User: My target is cytochrome c-551, a bacterial electron carrier.

Target sequence: MKNRLLALLVSAAALSLQPALAQDGLALFNSKPCAACHSVDSKRVGPALKDVAQKNAGVKDAVTTLASHIKNGTQGNWGPIPMPPNPVTDDEAKVLAEWILSLK

Starting minibinder, 90 residues: SGYAKYFRALKNKDDLMGLAKAYSVSADYFLKKYRKTKDKKEKRIAKRNAEYIIGTLEVLAEVTKDDKDYKKDRKKFKKLKKKYEKIKNQ

This is the structural model for those sequences.
Amino acid sequence: MKNRLLALLVSAAALSLQPALAQDGLALFNSKPCAACHSVDSKRVGPALKDVAQKNAGVKDAVTTLASHIKNGTQGNWGPIPMPPNPVTDDEAKVLAEWILSLK
Amino acid sequence: SGYAKYFRALKNKDDLMGLAKAYSVSADYFLKKYRKTKDKKEKRIAKRNAEYIIGTLEVLAEVTKDDKDYKKDRKKFKKLKKKYEKIKNQ
Repeated sequence: MKNRLLALLVSAAALSLQPALAQDGLALFNSKPCAACHSVDSKRVGPALKDVAQKNAGVKDAVTTLASHIKNGTQGNWGPIPMPPNPVTDDEAKVLAEWILSLK
Repeated sequence: SGYAKYFRALKNKDDLMGLAKAYSVSADYFLKKYRKTKDKKEKRIAKRNAEYIIGTLEVLAEVTKDDKDYKKDRKKFKKLKKKYEKIKNQ
């Protein structure tokens, strides 16, 4: 009984652990000025992040392109108001881009 | 600035304040980075974002001019505008 309960708990714990990517991306999003202009579900100054994910579904190199926009800034893709360059490293920009593109 | 018409198209005062925040974080970061690296690209980024902040704050002052609930905020807009005018002109 104890050994089978421990095996079930290990399996359940493994299934209940969320991907580290999702938590890292959300944490970075909240630690950077992203939420001043973005939300996941609705348009603010910038597009809803779900809309960014949907527009980029199946697009080649979408992670690399979006990471570059996050790090270097962008304008014209979603309207005329520029998104500024953000204080992020290359790795942080990649984590954010991967997280954004995973949103449904 | 040339972006004021786009900032005016934002109908939400909180969105304008968020936009000013985002530009200020970028301007301050790249000015600090320029002071360390002396890379003129960092200075140009900081000055460009300072222009965006100034334009955003001008629109905020305009759209809140008759709103008594924004009286304290308009004083903050003036102080911030002076800060970023100094950065823009460096």

What is the site like?

Model: It is rich in proline and mostly made of loops. The target presents P80, I81, P82, P84, P85 and P87, alongside R44, V45, Q75 and the helical residues P33, A36 and C37. All structures and outcomes here are computed predictions, with no experimental measurements behind them. Each design is compared with the reference, the best so far, initially your starting sequence.

User: What happens with L10M+L19F+V25T?

Model: Binder L10 and L19 both rest against target V45 and I81, while binder V25 meets target P33 and P87. The design ranks far lower. It cannot be placed reliably on the target, so there are no new contacts to show which substitution is responsible.

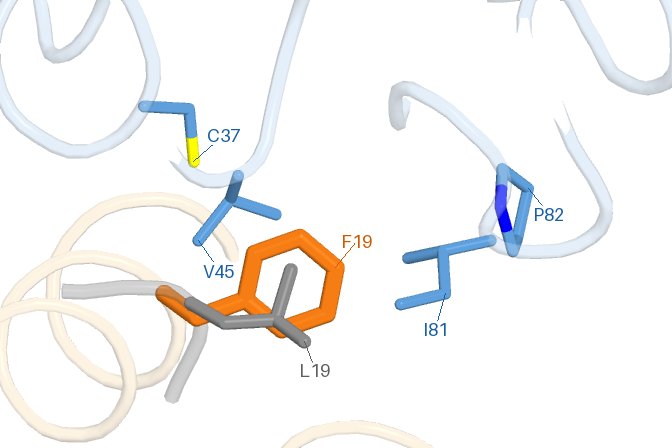
L19F is shown near target C37, V45, I81 and P82, with the old side chain gray, the new one orange and target residues blue. Here and below, any dashes link polar atoms that lie close in one sampled model; the description keeps to bonds found in a majority of the models.

User: How about F7L+S26L+F30S?

Model: Binder F7 touches target I81, S26 lies against P84 and hydrogen-bonds to the P85 backbone, and F30 covers P85. This ranks far below the reference, with an uncertain binding arrangement. Losing aromatic surface and the serine hydroxyl could both matter, but their effects are not separated.

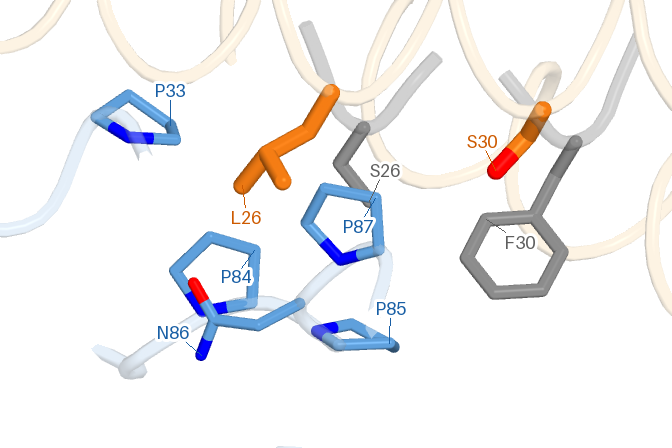
S26L and F30S are shown near target P84, P85 and P87.

User: And K21Y?

Model: K21, on binder helix 2, has no consistent contact with the target. Tyrosine ranks higher, and this design becomes the reference. Y21 lies against target P33, so the gain probably comes from added packing: aromatic faces pair well with proline rings.

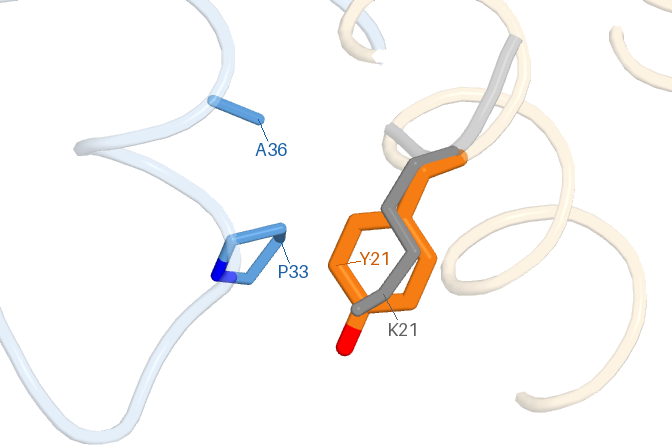
K21Y is shown beside target P33 and A36.

User: What does N49Y do?

Model: N49, on binder helix 3, only grazes target P84 and P85. The design ranks much lower, even though tyrosine presses against both prolines and hydrogen-bonds to the P85 backbone. These contacts do not explain the drop, and they show that adding interactions need not improve a design.

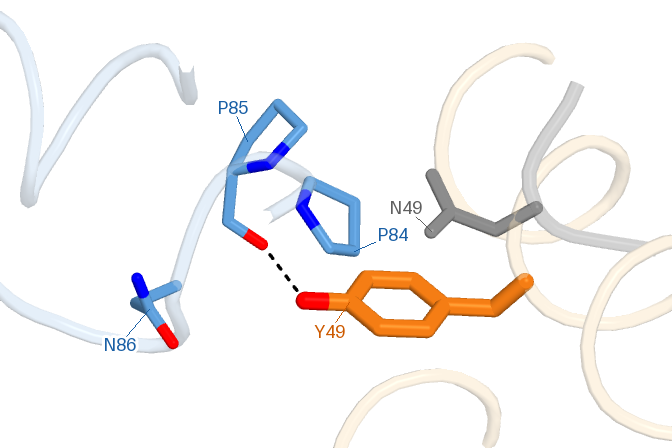
N49Y is shown with target P84, P85 and N86.

User: What about L10M alone?

Model: L10 sits in a binder loop, against target V45 and I81. Methionine ranks far lower. It reaches the same residues, so the contacts leave the cause open. Perhaps branched leucine fits this hydrophobic patch better than a flexible, unbranched chain.

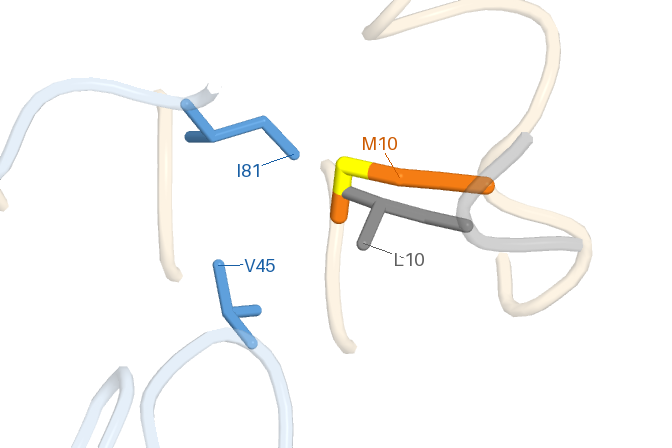
L10M is shown beside target V45 and I81.

User: How does V25N fare?

Model: V25, on binder helix 2, touches target P33 and P87. The result is a much lower rank. Asparagine keeps P33 but loses P87, and binder L19 loses target V45. A polar amide probably suits these proline rings less well than valine does.

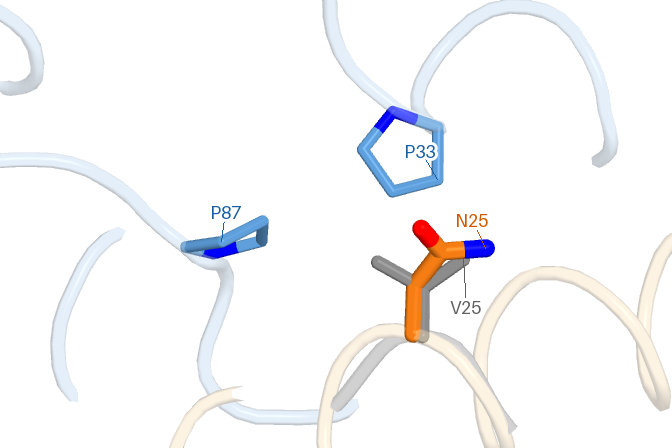
V25N is shown with target P33 and P87.

User: What comes of A22I+S26R+I45V?

Model: Binder A22 lightly brushes target P33, C37 and P84, S26 hydrogen-bonds to the P85 backbone, and I45 touches P85. Together the substitutions rank far lower, and the binder sits differently. Its I22 meets target V45 and P84, while its V45 has no lasting contact. Binder R26 lies against P84 and hydrogen-bonds to target N86 and the P84 and P85 backbones. The larger side chains may force the shift, though none is isolated here.

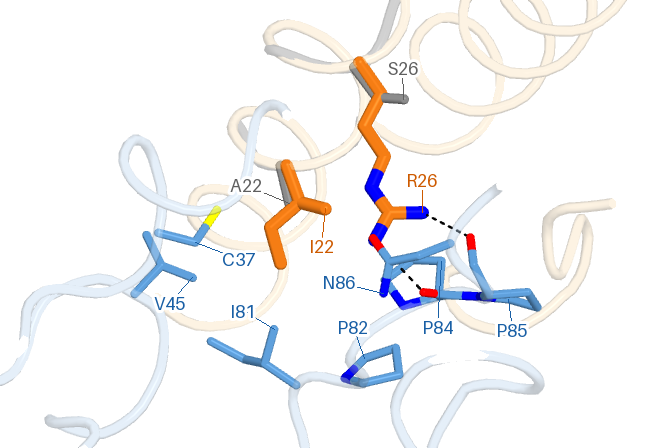
S26R and A22I are shown near target V45, P84, P85 and N86, with the old binder overlaid on the new pose.

User: And Y6E?

Model: Y6, on binder helix 1, rests against target P80 and I81. The design ranks higher, so Y6E joins K21Y in the reference. Glutamate keeps the same partners, leaving the gain unexplained by contacts. Possibly its methylene groups supply enough packing while its charged tip favors water.

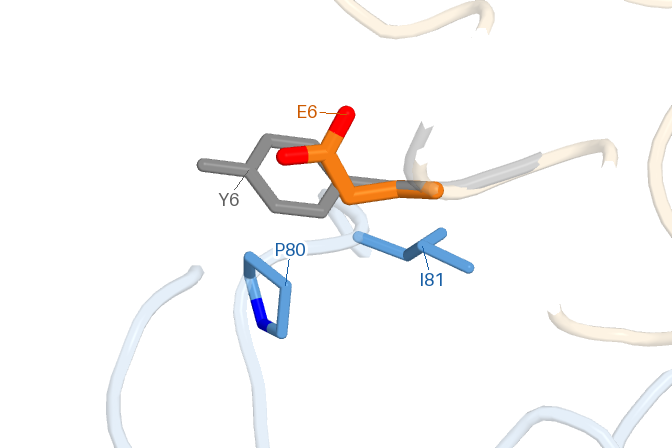
Y6E is shown beside target P80 and I81.

User: What does Y52W give?

Model: Y52, on binder helix 3, leans on target P82. The rank is essentially unchanged, and the reference keeps tyrosine. Tryptophan also meets P82, suggesting that either aromatic side chain can cover this proline.

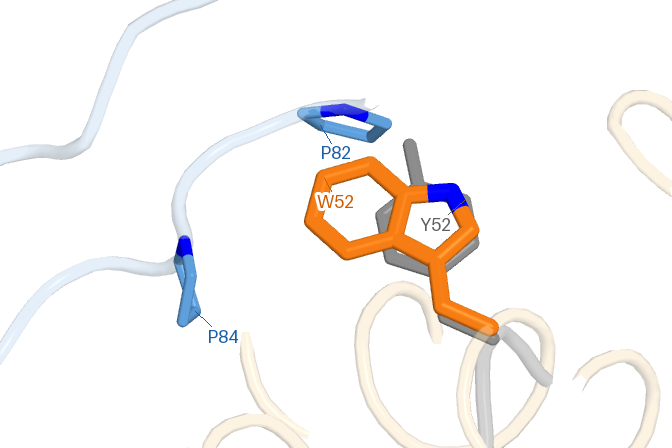
Y52W is shown with target P82 and P84.

User: How about F7L+Y21E+I45V?

Model: Binder F7, Y21 and I45 touch target I81, P33 and P85, respectively. This combination ranks far lower. Binder L7 and V45 retain their partners, but E21 leaves P33. Binder Y3 also loses its hydrogen bond to target Q75 while gaining contact with I81. Removing the helpful Y21 ring plausibly contributes, though the other substitutions may too.

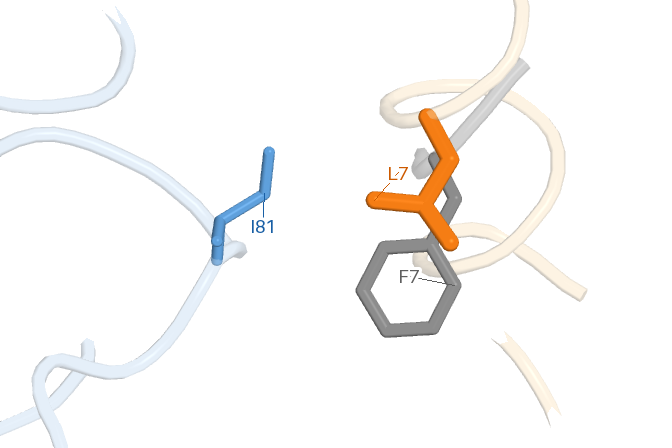
F7L is shown beside target I81.

User: What happens with E6F?

Model: Binder E6 lies against target P80 and I81. With phenylalanine, the design ranks much lower. Both contacts persist, but the hydrogen bond from binder Y3 to target Q75 disappears. Glutamate outranks both aromatics tried here, which suggests that a flexible, polar side chain suits this position better than a bulky ring.

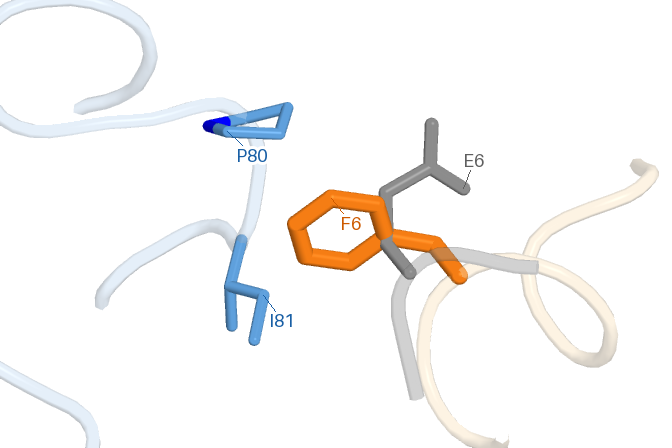
E6F is shown with target P80 and I81.

User: And D15L+L19F+F30Y?

Model: On binder helix 2, D15 forms a salt bridge with target R44 and touches V45, L19 nestles against C37, V45 and I81, and F30 meets P85. The design ranks far lower and has no dependable placement. Leucine cannot form the salt bridge, and phenylalanine may crowd position 19, but neither explanation is tested alone.

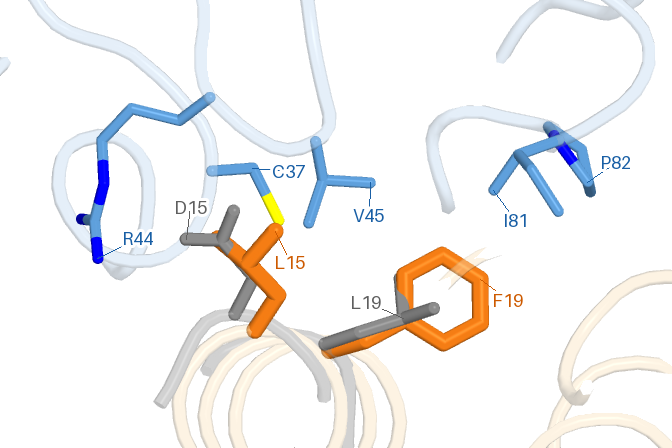
L19F and D15L are shown near target C37, R44, V45 and I81.

User: How does F7Y+Y52W+I53T fare?

Model: Binder F7 touches target I81 and Y52 touches P82, while I53, on helix 3, has no regular target partner. This design ranks higher, and all three substitutions enter the reference. Y7 and W52 keep the same partners, T53 still has none, and binder V25 loses target P33. The contacts do not account for the gain. Y52W alone is neutral, so F7Y, I53T or some combination of the three may be responsible.

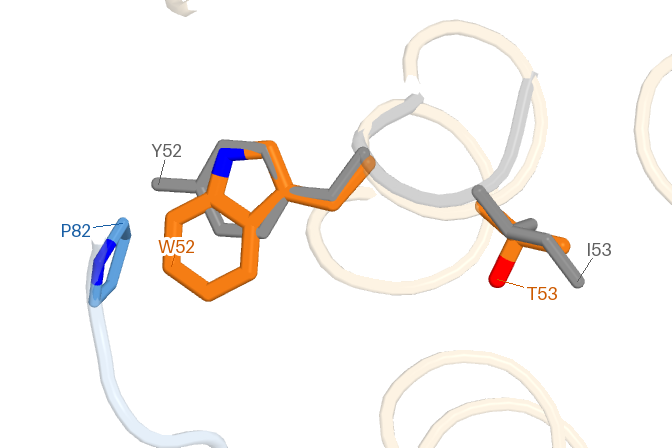
Y52W and I53T are shown with target P82.

User: What about A22Y?

Model: A22, on binder helix 2, just reaches target P33, C37 and P84. Tyrosine ranks far lower. It spreads over target P33, C37, M83, P84 and N86 and hydrogen-bonds to N86, while binder S26 gains contact with P84. However, binder Y21 loses P33 and V25 loses P87. The ring probably displaces its neighbors, consistent with the drop in the design containing A22I.

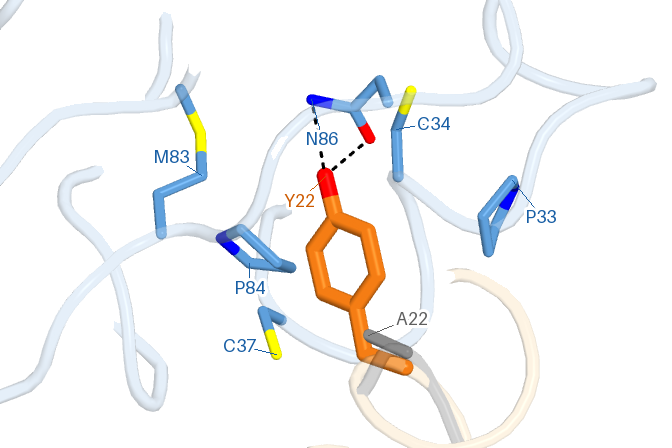
A22Y is shown among target P33, C37, M83, P84 and N86.

User: What comes of Y7W+D15Y+L19F?

Model: Binder Y7 meets target I81, D15 touches V45 and forms a salt bridge with R44, and L19 contacts C37, V45 and I81. The design ranks much lower. The new side chains keep those partners, but the salt bridge is gone. That loss is a plausible cause, as is added bulk. Every design containing L19F drops sharply, though always with other substitutions present.

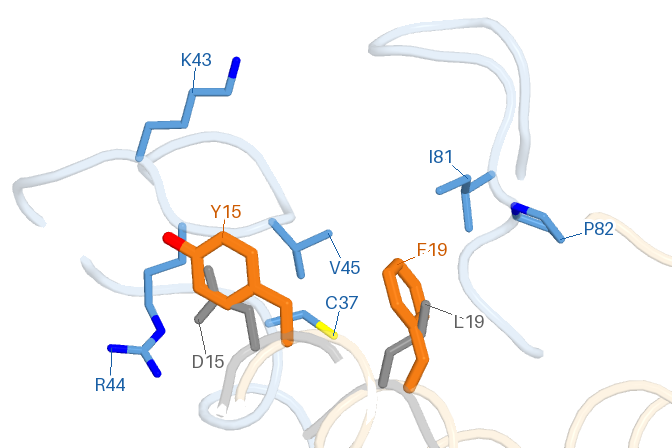
L19F and D15Y are shown near target C37, R44, V45 and I81.

User: And L10K?

Model: In this reference, binder L10 rests on target I81. Lysine ranks far lower. It makes no stable target contact, and binder L19 loses target C37, although binder Y23 gains packing against P82. A charged tip likely suits this hydrophobic patch poorly, and the methionine result suggests that leucine's shape matters as well.

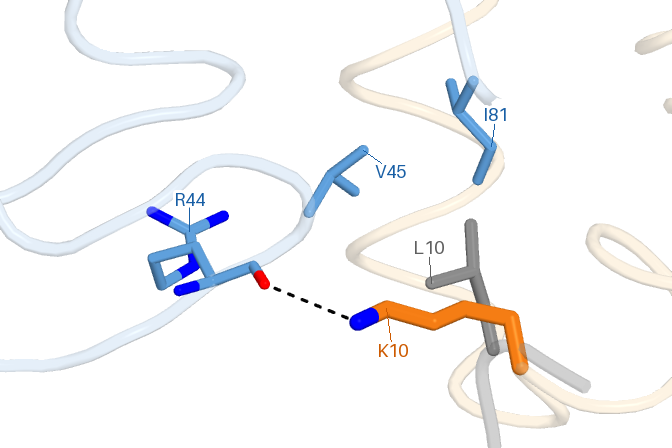
L10K is shown with target R44, V45 and I81.

User: Which design is best overall?

Model: The one carrying Y6E+F7Y+K21Y+Y52W+I53T. It ranks far higher than the start, and its interface is predicted with confidence.

Final sequence: SGYAKEYRALKNKDDLMGLAYAYSVSADYFLKKYRKTKDKKEKRIAKRNAEWTIGTLEVLAEVTKDDKDYKKDRKKFKKLKKKYEKIKNQ

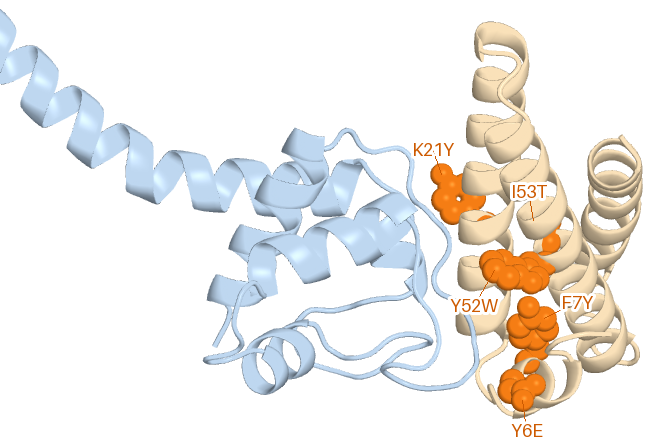
The final complex is shown with the target pale blue, the binder pale orange and side chains that differ from the start as orange spheres.

User: What does this target want from a binder?

Model: The predictions favor aromatic rings against its prolines: binder Y21 on target P33, Y23 on P84, Y29 on P87, F30 on P85, and tyrosine or tryptophan at position 52 on P82. Of these, only Y21 has a gain shown on its own. Branched hydrophobic side chains complete the packing, with binder L10 and L19 at the patch around target I81, and V25 at P87. Binder Y7 also covers I81, while position 6 does best with glutamate among the residues tried.

The favored design keeps the salt bridge from binder D15 to target R44, and hydrogen bonds from binder Y3 to target Q75, Y23 to the P82 backbone and S26 to the P85 backbone.

The predictions argue against bulk at binder positions 22 and 49, phenylalanine at 6, methionine or lysine at 10, and asparagine at 25. Replacing D15, L19 or S26 also looks unfavorable, although that evidence comes only from combined substitutions. Extra contacts alone do not ensure better predicted binding, particularly when they come at the expense of existing ones.